A loop glutamate stands out at this site on the DNA primase from Nitrososphaeria, offering a binder its backbone for hydrogen bonding and its side chain for a salt bridge. The binder was a nanobody, and the target sequence may cover only one domain.

Target: MEIDSIDFILSHFKSPTAKFPRKMMTLSSNGLISINSKEEILQRCRDADYKECLINAYPEILELNGMLIQSANLILIDLDLSLCTTCVYPIRKLDYLLKQTLKQIKKDINGQPTVLWTGNGYHIYLPVQIPILDNEFEFSKERYQNLFSLNNRYYEYYVSEVFMQFAGRYLTGGKSEFVHRPRYANCMVRIPDTYNMDSLSKGLSLEKSQVKILQEWDGNIIDIKPLIQEFKIWLTQQ

Starting nanobody: QVQLVESGGGLVQVGGSLRLSCVVSGSSFLTRQVGWYRQAPGKRREMVADIMVLGITDYAGSVKGRFTISRDNAKKTSYLQMNNVKPEDTGVYYCRLGGRRDYWGQGTQVTVSS

Backbone model:
């Protein structure tokens, strides 16, 4: 693995405060570890023999005027092959969903994102310009807590987390059977040329277990105002 | 090293057809979207069409329905088929390989005459 793969993934994060410090997890780490340089990332990948090398997508929360501002300037869509237990041809259906998702990203917000093969599905990474702030939606924390506490799954969501879950669902045309919706703390990007051990344990070849760049982001940071308008409409229907 | 070489430009009559080619050296073609841009004298370079790795296309409104972008990954080549050309299609056409670093071709001149 070359340092270029690390430079590639880091190029998706808003500079300079978004690149480091970062949290990383590998097969050989003891949980999440802090990393402060590209060289440290490479060394940790080497220590793990390039197995299960993950970096947090959403770094440290910035507090501004009493509001927590998550540095959520990346839309991440995780299309997981294993989530459709009833599919006859799961990879063909996943490939179709990927293509439709890319079409919708292009049409709705003019995005041309990175697509990775993750060893068991696809990750789509799309950098966006504006961090989503809780105060832009005129909702209190009580309102958001009520929205999600009725399901009793989580104590509290930021509005930006709800938006990211909405964005993933909206951009995939509502096909939730492949789409995972993690919390910010659990949303990780994969490093190209590293290996997904879950895939390997399921009998895929070493080549098929390797994280690969299928499409590179075009370098354009997306204005998500059209998507925010759709989100506001969706919120009124909940 | 990545090089992009456009070809197929020239003189074409109004209503005619022309096919541009962009041959790319290197494997960077296989993971990057390809764009075709054009520049008329005194105007800014404008997008004409682009195509993602997975074949998803987009077109400027002024060429939609008349131009078709395609790519052949085995030949590392993109094509721009220009049908029913108009005088406003005159300009230098550039091929772009998008990504972390942009790569551009030298351009090929298209001149539409009546």
């Amino acid at each position: 693995m070359e340092i270029d793969s690390i430079d590639f993934i880091l190029s998706h994060f808003k500079s300079p405060t978004a690149k480091f410090p970062r949290k990383m997890m590998t097969l050989s780490s003891n949980g999440l570890i802090s990393i402060n340089s590209k060289e440290e990332i490479l060394q940790r990948c080497r220590d793990a023999d390039y197995k299960e090398c993950l970096i947090n997508a959403y770094p440290e929360i910035l507090e501004l005027n009493g509001m927590l501002i998550q540095s959520a300037n990346l839309i991440l869509i995780d299309l997981d092959l294993s989530l459709c237990t009833t599919c006859v041809y799961p990879i063909r259906k996943l490939d179709y969903l990927l293509k439709q998702t890319l079409k919708q990203i292009k049409k709705d917000i003019n995005g041309q994102p990175t697509v990775l093969w993750t060893g068991n599905g696809y990750h789509i990474y799309l950098p966006v310009q504006i961090p989503i702030l809780d105060n832009e939606f005129e909702f209190s924390k009580e309102r958001y807590q009520n929205l999600f506490s009725l399901n009793n799954r989580y104590y509290e969501y930021y509005v930006s987390e709800v938006f990211m879950q909405f964005a993933g669902r909206y951009l995939t045309g509502g096909k939730s059977e492949f789409v995972h919706r993690p919390r910010y703390a659990n949303c990780m990007v994969r490093i190209p040329d590293t290996y997904n051990m879950d895939s390997l344990s399921k009998g895929l070849s070493l080549e098929k277990s390797q994280v690969k760049i299928l499409q590179e982001w075009d370098g354009n940071i997306i204005d998500i105002k059209p998507l925010i308008q759709e989100f506001k409409i969706w919120l009124t229907q909940q | 090293q990545v090089q992009l070489v456009e070809s197929g430009g020239g003189l074409v009559q109004v209503g005619g057809s022309l096919r541009l080619s962009c041959v790319v050296s290197g494997s960077s073609f296989l993971t990057r979207q390809v764009g075709w841009y054009r520049q008329a004298p005194g105007k800014r370079r404008e997008m004409v069409a682009d195509i993602m790795v997975l074949g998803i296309t987009d077109y400027a409104g002024s060429v939609k329905g008349r131009f078709t972008i395609s790519r052949d990954n085995a030949k590392k080549t993109s094509y721009l088929q220009m049908n029913n050309v108009k005088p406003e299609d005159t300009g230098v056409y550039y091929c772009r390989l998008g990504g972390r670093r942009d790569y551009w071709g030298q351009g090929t001149q298209v001149t539409v005459s009546s």

All structures and binding outcomes here were computed, and none was measured.

In the starting model, that glutamate, target Glu216, met Thr31 and Arg32 of the nanobody's CDR1. From CDR2, Leu54 and Ile56 lay against the target helix spanning Leu98 to Lys106, while Asp50 and Asp58 formed salt bridges with Lys106. Arg100 of CDR3 touched target Phe8 and Ser11. Each design was compared with its parent, the best design up to that point.

## Design 1: G99E

G99E caused a large predicted loss. Gly99 in CDR3 had grazed the target loop from Glu216 to Gly219, whereas Glu99 met target His180 and Asn186 in a different pose. A larger, negative residue probably suited neither the space nor the charge beside that acidic loop.

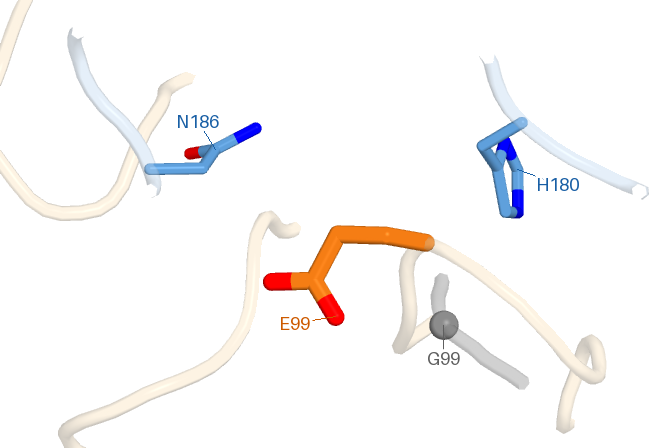
G99E near target His180 and Asn186, with the old binder laid onto the new pose; in close-ups, old side chains are gray, new ones orange and target residues blue. Dashes in these pictures mark polar contacts in a single prediction; only those that persist from model to model count as bonds in the text.

## Design 2: R100M

R100M left predicted affinity about the same and was not kept. Methionine at this CDR3 position still touched target Phe8 but no longer Ser11, suggesting that the arginine's charge was dispensable.

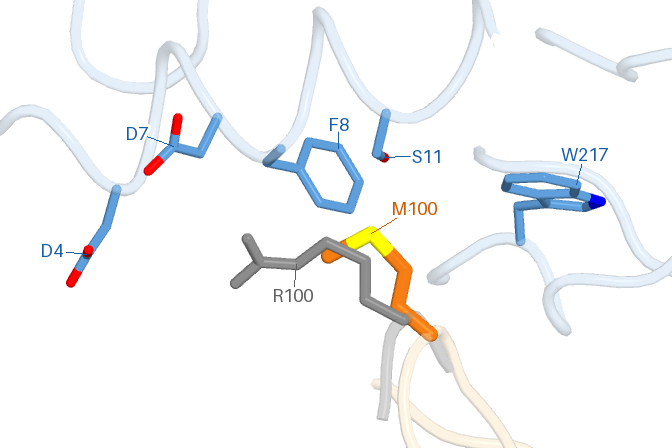
R100M with target Asp7, Phe8, Ser11 and Trp217.

## Design 3: Q33S+L54F

Q33S+L54F gave a predicted gain and became the parent. Binder Leu54 had touched only target Leu98, but Phe54 also reached Leu102, Val115, Leu214 and Gln215. In CDR1, Ser33 kept the hydrogen bond to target Gln112 while giving up glutamine's packing against Gln112 and Asp218. Elsewhere, target Lys106 gained contact with binder Ile56 but lost Met52 and the Asp50 salt bridge.

The aromatic ring plausibly helped by filling a largely hydrophobic patch between helix and strands, although neither mutation was tested alone.

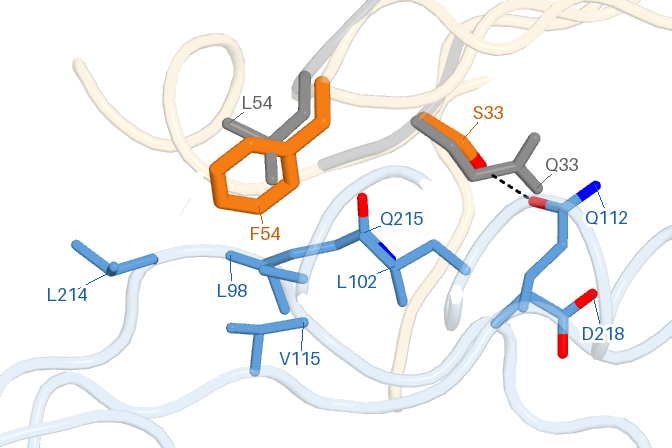
Q33S+L54F with target Leu98, Leu102, Gln112, Val115, Leu214 and Gln215.

## Design 4: S33G+I56W

S33G+I56W ranked far lower, with no reliable binding pose. Glycine removed the hydroxyl from a residue that had hydrogen-bonded to target Gln112. Tryptophan may have been too bulky where Ile56 rested on the target helix at Leu102, Lys103 and Lys106. Either could have been responsible.

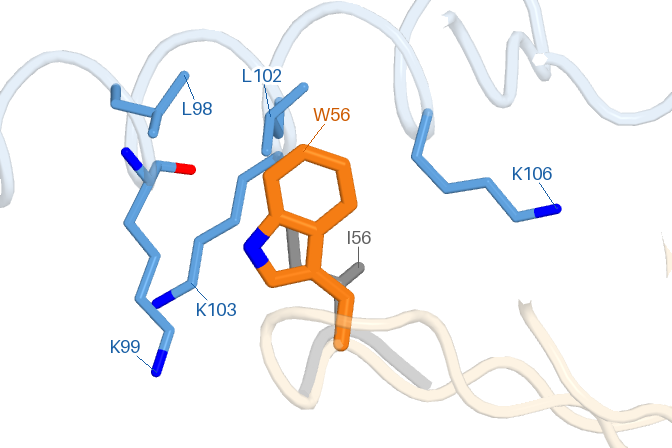
I56W laid onto the parent's pose, with target Leu102, Lys103 and Lys106.

## Design 5: V53L

Predicted affinity decreased sharply with V53L. Leu53 kept valine's packing and backbone hydrogen bond with target Gln215 and added Leu102 and Val115. Its neighbor Phe54, however, lost target Val115, Leu214 and Gln215 and picked up Lys99. The longer side chain apparently competed for the ring's space, so new contacts at one position came at the expense of the next.

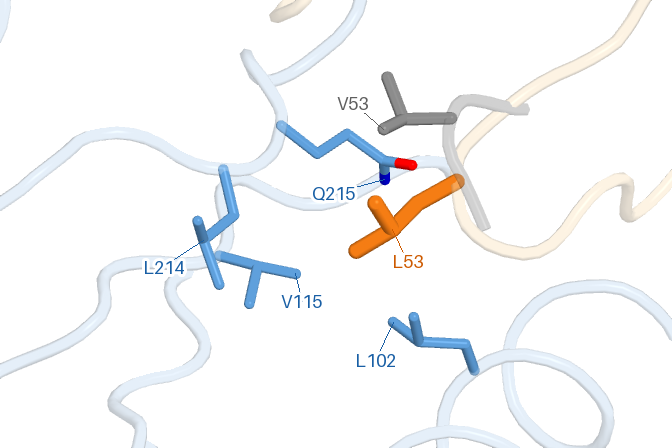
V53L with target Leu102, Val115, Leu214 and Gln215.

## Design 6: I56T

I56T was computed to be unfavorable. Thr56 still touched target Lys103 and Lys106 but no longer Leu102, and binder Phe54 lost contact with target Gln215. The smaller, more polar threonine probably covered the helix's hydrophobic surface less well than isoleucine.

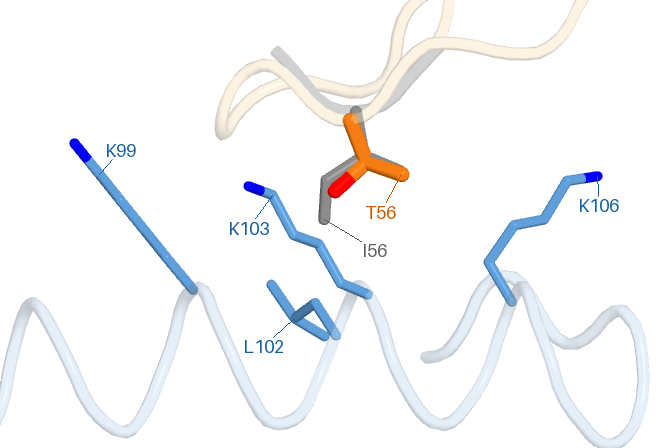
I56T with target Lys99, Leu102, Lys103 and Lys106.

## Design 7: M52F+D58R

M52F+D58R brought a large predicted loss, and the complex could not be modelled with confidence. Binder Asp58 had formed a salt bridge with target Lys106, so arginine would put like charges together. A rigid ring may also have fitted poorly where the flexible Met52 had touched target Leu102 and Gln112. The two effects were not separated.

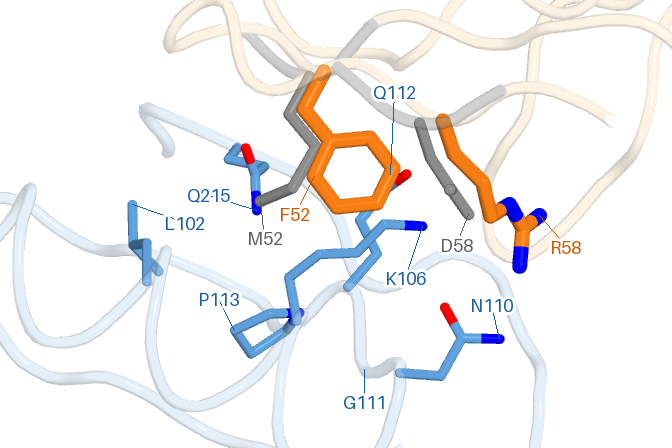
M52F+D58R with target Leu102, Lys106 and Gln112.

## Design 8: R96I+R100S

R96I+R100S ranked far below the parent and yielded no dependable pose. In CDR3, Arg96 had only brushed target Asp218, while Arg100 lay against Phe8 and Ser11. Since methionine had been tolerated at position 100, losing that charge alone was an unlikely cause. Serine may have been too short, or Arg96 may have supported the loop's shape.

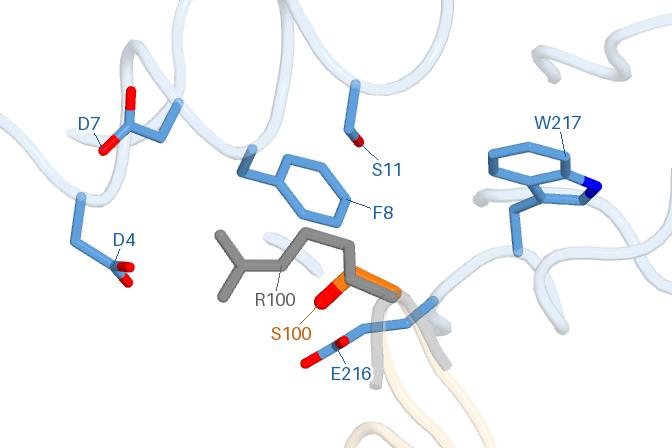
R100S laid onto the parent's pose, with target Asp7, Phe8, Ser11 and Trp217.

## Design 9: V53P+I56P

V53P+I56P was computed to be strongly unfavorable, leaving the nanobody's placement uncertain. Val53 had made a backbone hydrogen bond to target Gln215, and Ile56 had covered the helix. Proline lacks a backbone amide hydrogen and restricts the chain, so two of them could have distorted CDR2.

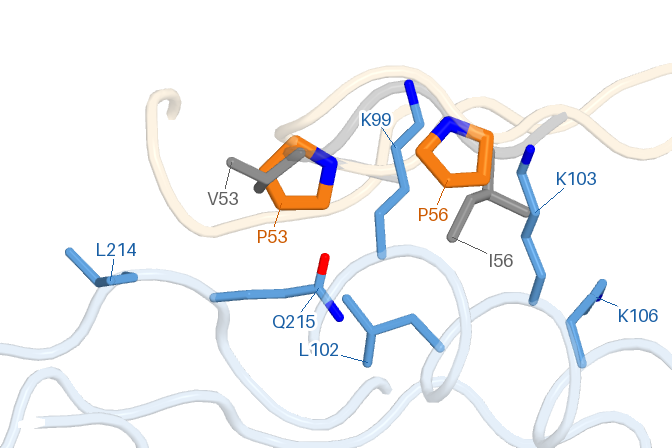
V53P+I56P laid onto the parent's pose, with target Leu102, Lys103, Lys106 and Gln215.

## Design 10: F54L+G99Q

With F54L+G99Q, predicted affinity decreased greatly, and no trustworthy pose emerged. The pair removed the ring from the hydrophobic patch and added a side chain beside target Trp217, Asp218 and Gly219. Leu54 had allowed a defined pose in the starting design, so crowding at position 99 was a plausible contributor, consistent with G99E but not isolated here.

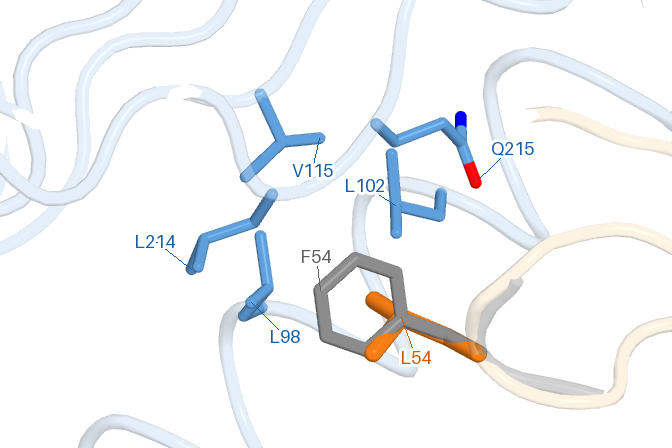
F54L laid onto the parent's pose, with target Leu98, Leu102, Val115, Leu214 and Gln215.

## Design 11: T31F+R32Y

A large predicted loss followed T31F+R32Y, with no convincing model of the complex. Binder Thr31 had rested against target Ile213 and Leu214 and hydrogen-bonded to Glu216, with which Arg32 formed a salt bridge. The aromatic pair removed both a small polar side chain and a positive charge, probably a poor match for that glutamate.

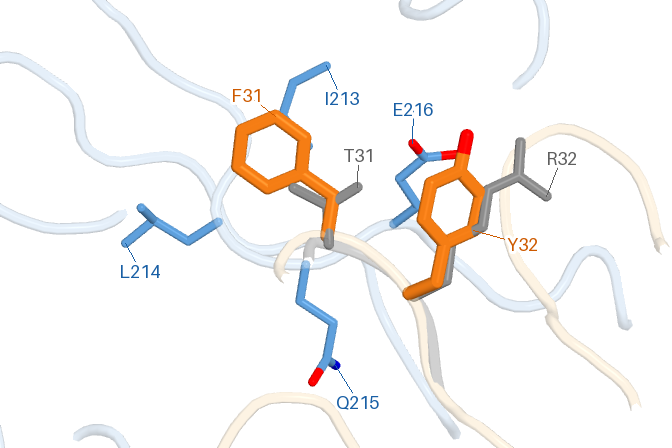
T31F+R32Y laid onto the parent's pose, with target Ile213, Leu214, Gln215 and Glu216.

## Design 12: S33Q+F54Y

S33Q+F54Y ranked lower than the parent. The restored Gln33 kept the hydrogen bond to target Gln112 and added packing there. Tyr54 retained target Leu98, Leu102 and Gln215 but traded Val115 and Leu214 for Lys99, and binder Val53 lost its backbone hydrogen bond. The tyrosine hydroxyl may have been hard to bury in the hydrophobic patch, though Gln33 could also have contributed.

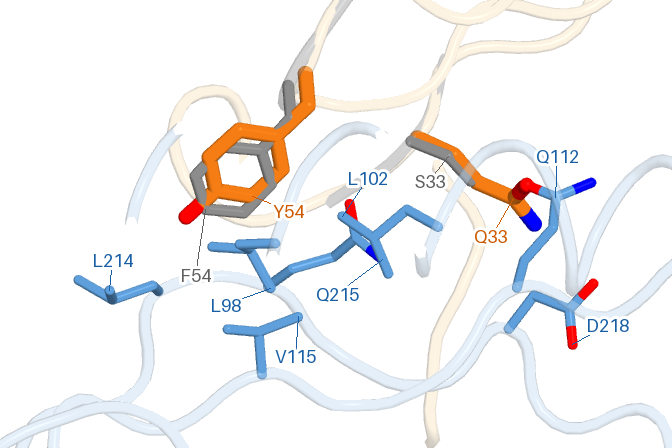
S33Q+F54Y with target Leu98, Leu102, Gln112, Val115, Leu214 and Gln215.

## Design 13: D102P

Predicted affinity increased with D102P, and this design became the parent. Neither aspartate nor proline at this CDR3 position made steady contact with the target. Binder Thr31 regained packing against target Glu216, while binder Val53 lost its backbone hydrogen bond to Gln215. These shifts did not clearly explain the gain; proline may have steadied CDR3.

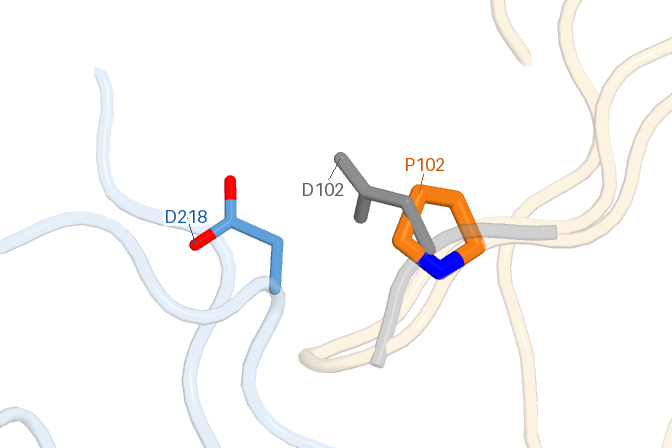
D102P with target Asp218.

## Design 14: R101D

R101D ranked about level with the parent and was not carried forward. Neither side chain at this CDR3 position engaged the target consistently, which may be why reversing the charge mattered little.

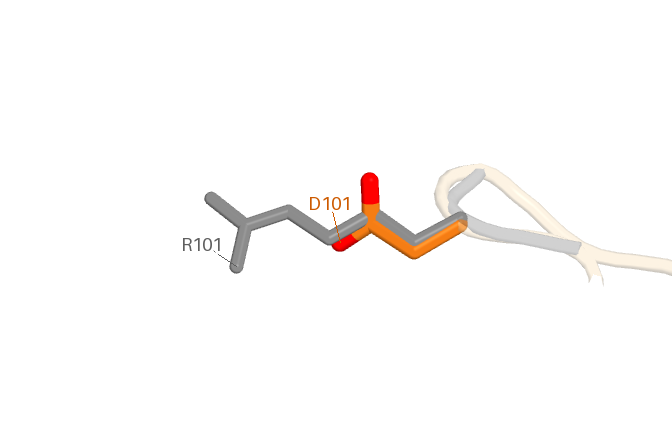
R101D, with no target residue close enough to be drawn.

## What the predictions favor

The best design was Design 13, carrying Q33S+L54F+D102P. It ranked far higher than the starting nanobody, and its interface was predicted with confidence.

Final nanobody: QVQLVESGGGLVQVGGSLRLSCVVSGSSFLTRSVGWYRQAPGKRREMVADIMVFGITDYAGSVKGRFTISRDNAKKTSYLQMNNVKPEDTGVYYCRLGGRRPYWGQGTQVTVSS

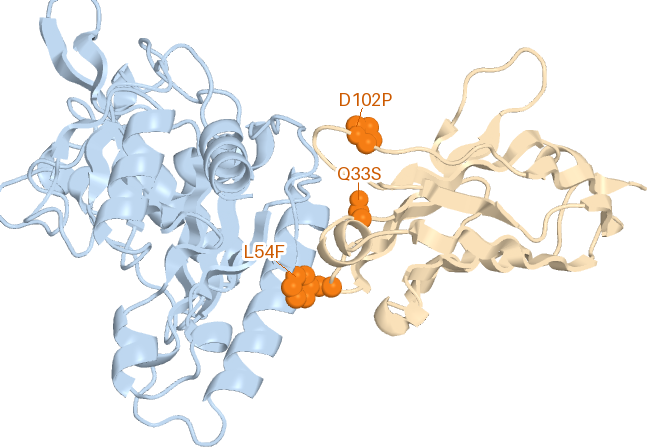
The final complex, with the target pale blue, the binder pale orange and the side chains of Q33S+L54F+D102P as orange spheres.

CDR1 and CDR2 carried most of the modelled interface. The predictions favored phenylalanine at binder position 54 against target Leu98, Leu102, Val115 and Leu214, with a compact Val53 leaving it room and a hydrophobic Ile56 on the helix. Around this core, the best design paired binder Thr31 and Arg32 with target Glu216, binder Ser33 and Asp50 with target Gln112, and binder Asp58 with target Lys106. Support for Phe54 and these polar partners came only from modelled contacts and paired mutations, and Asp50 was never varied.

In CDR3, the predictions favored Gly99 and Pro102 and tolerated methionine at 100 or aspartate at 101. Single mutations argued against leucine at 53, threonine at 56 and glutamate at 99. Paired mutations argued, less specifically, against aromatics at 31, 32, 52 and 56, tyrosine at 54, prolines in CDR2, a positive charge facing target Lys106, and replacing Arg96 and Arg100 together.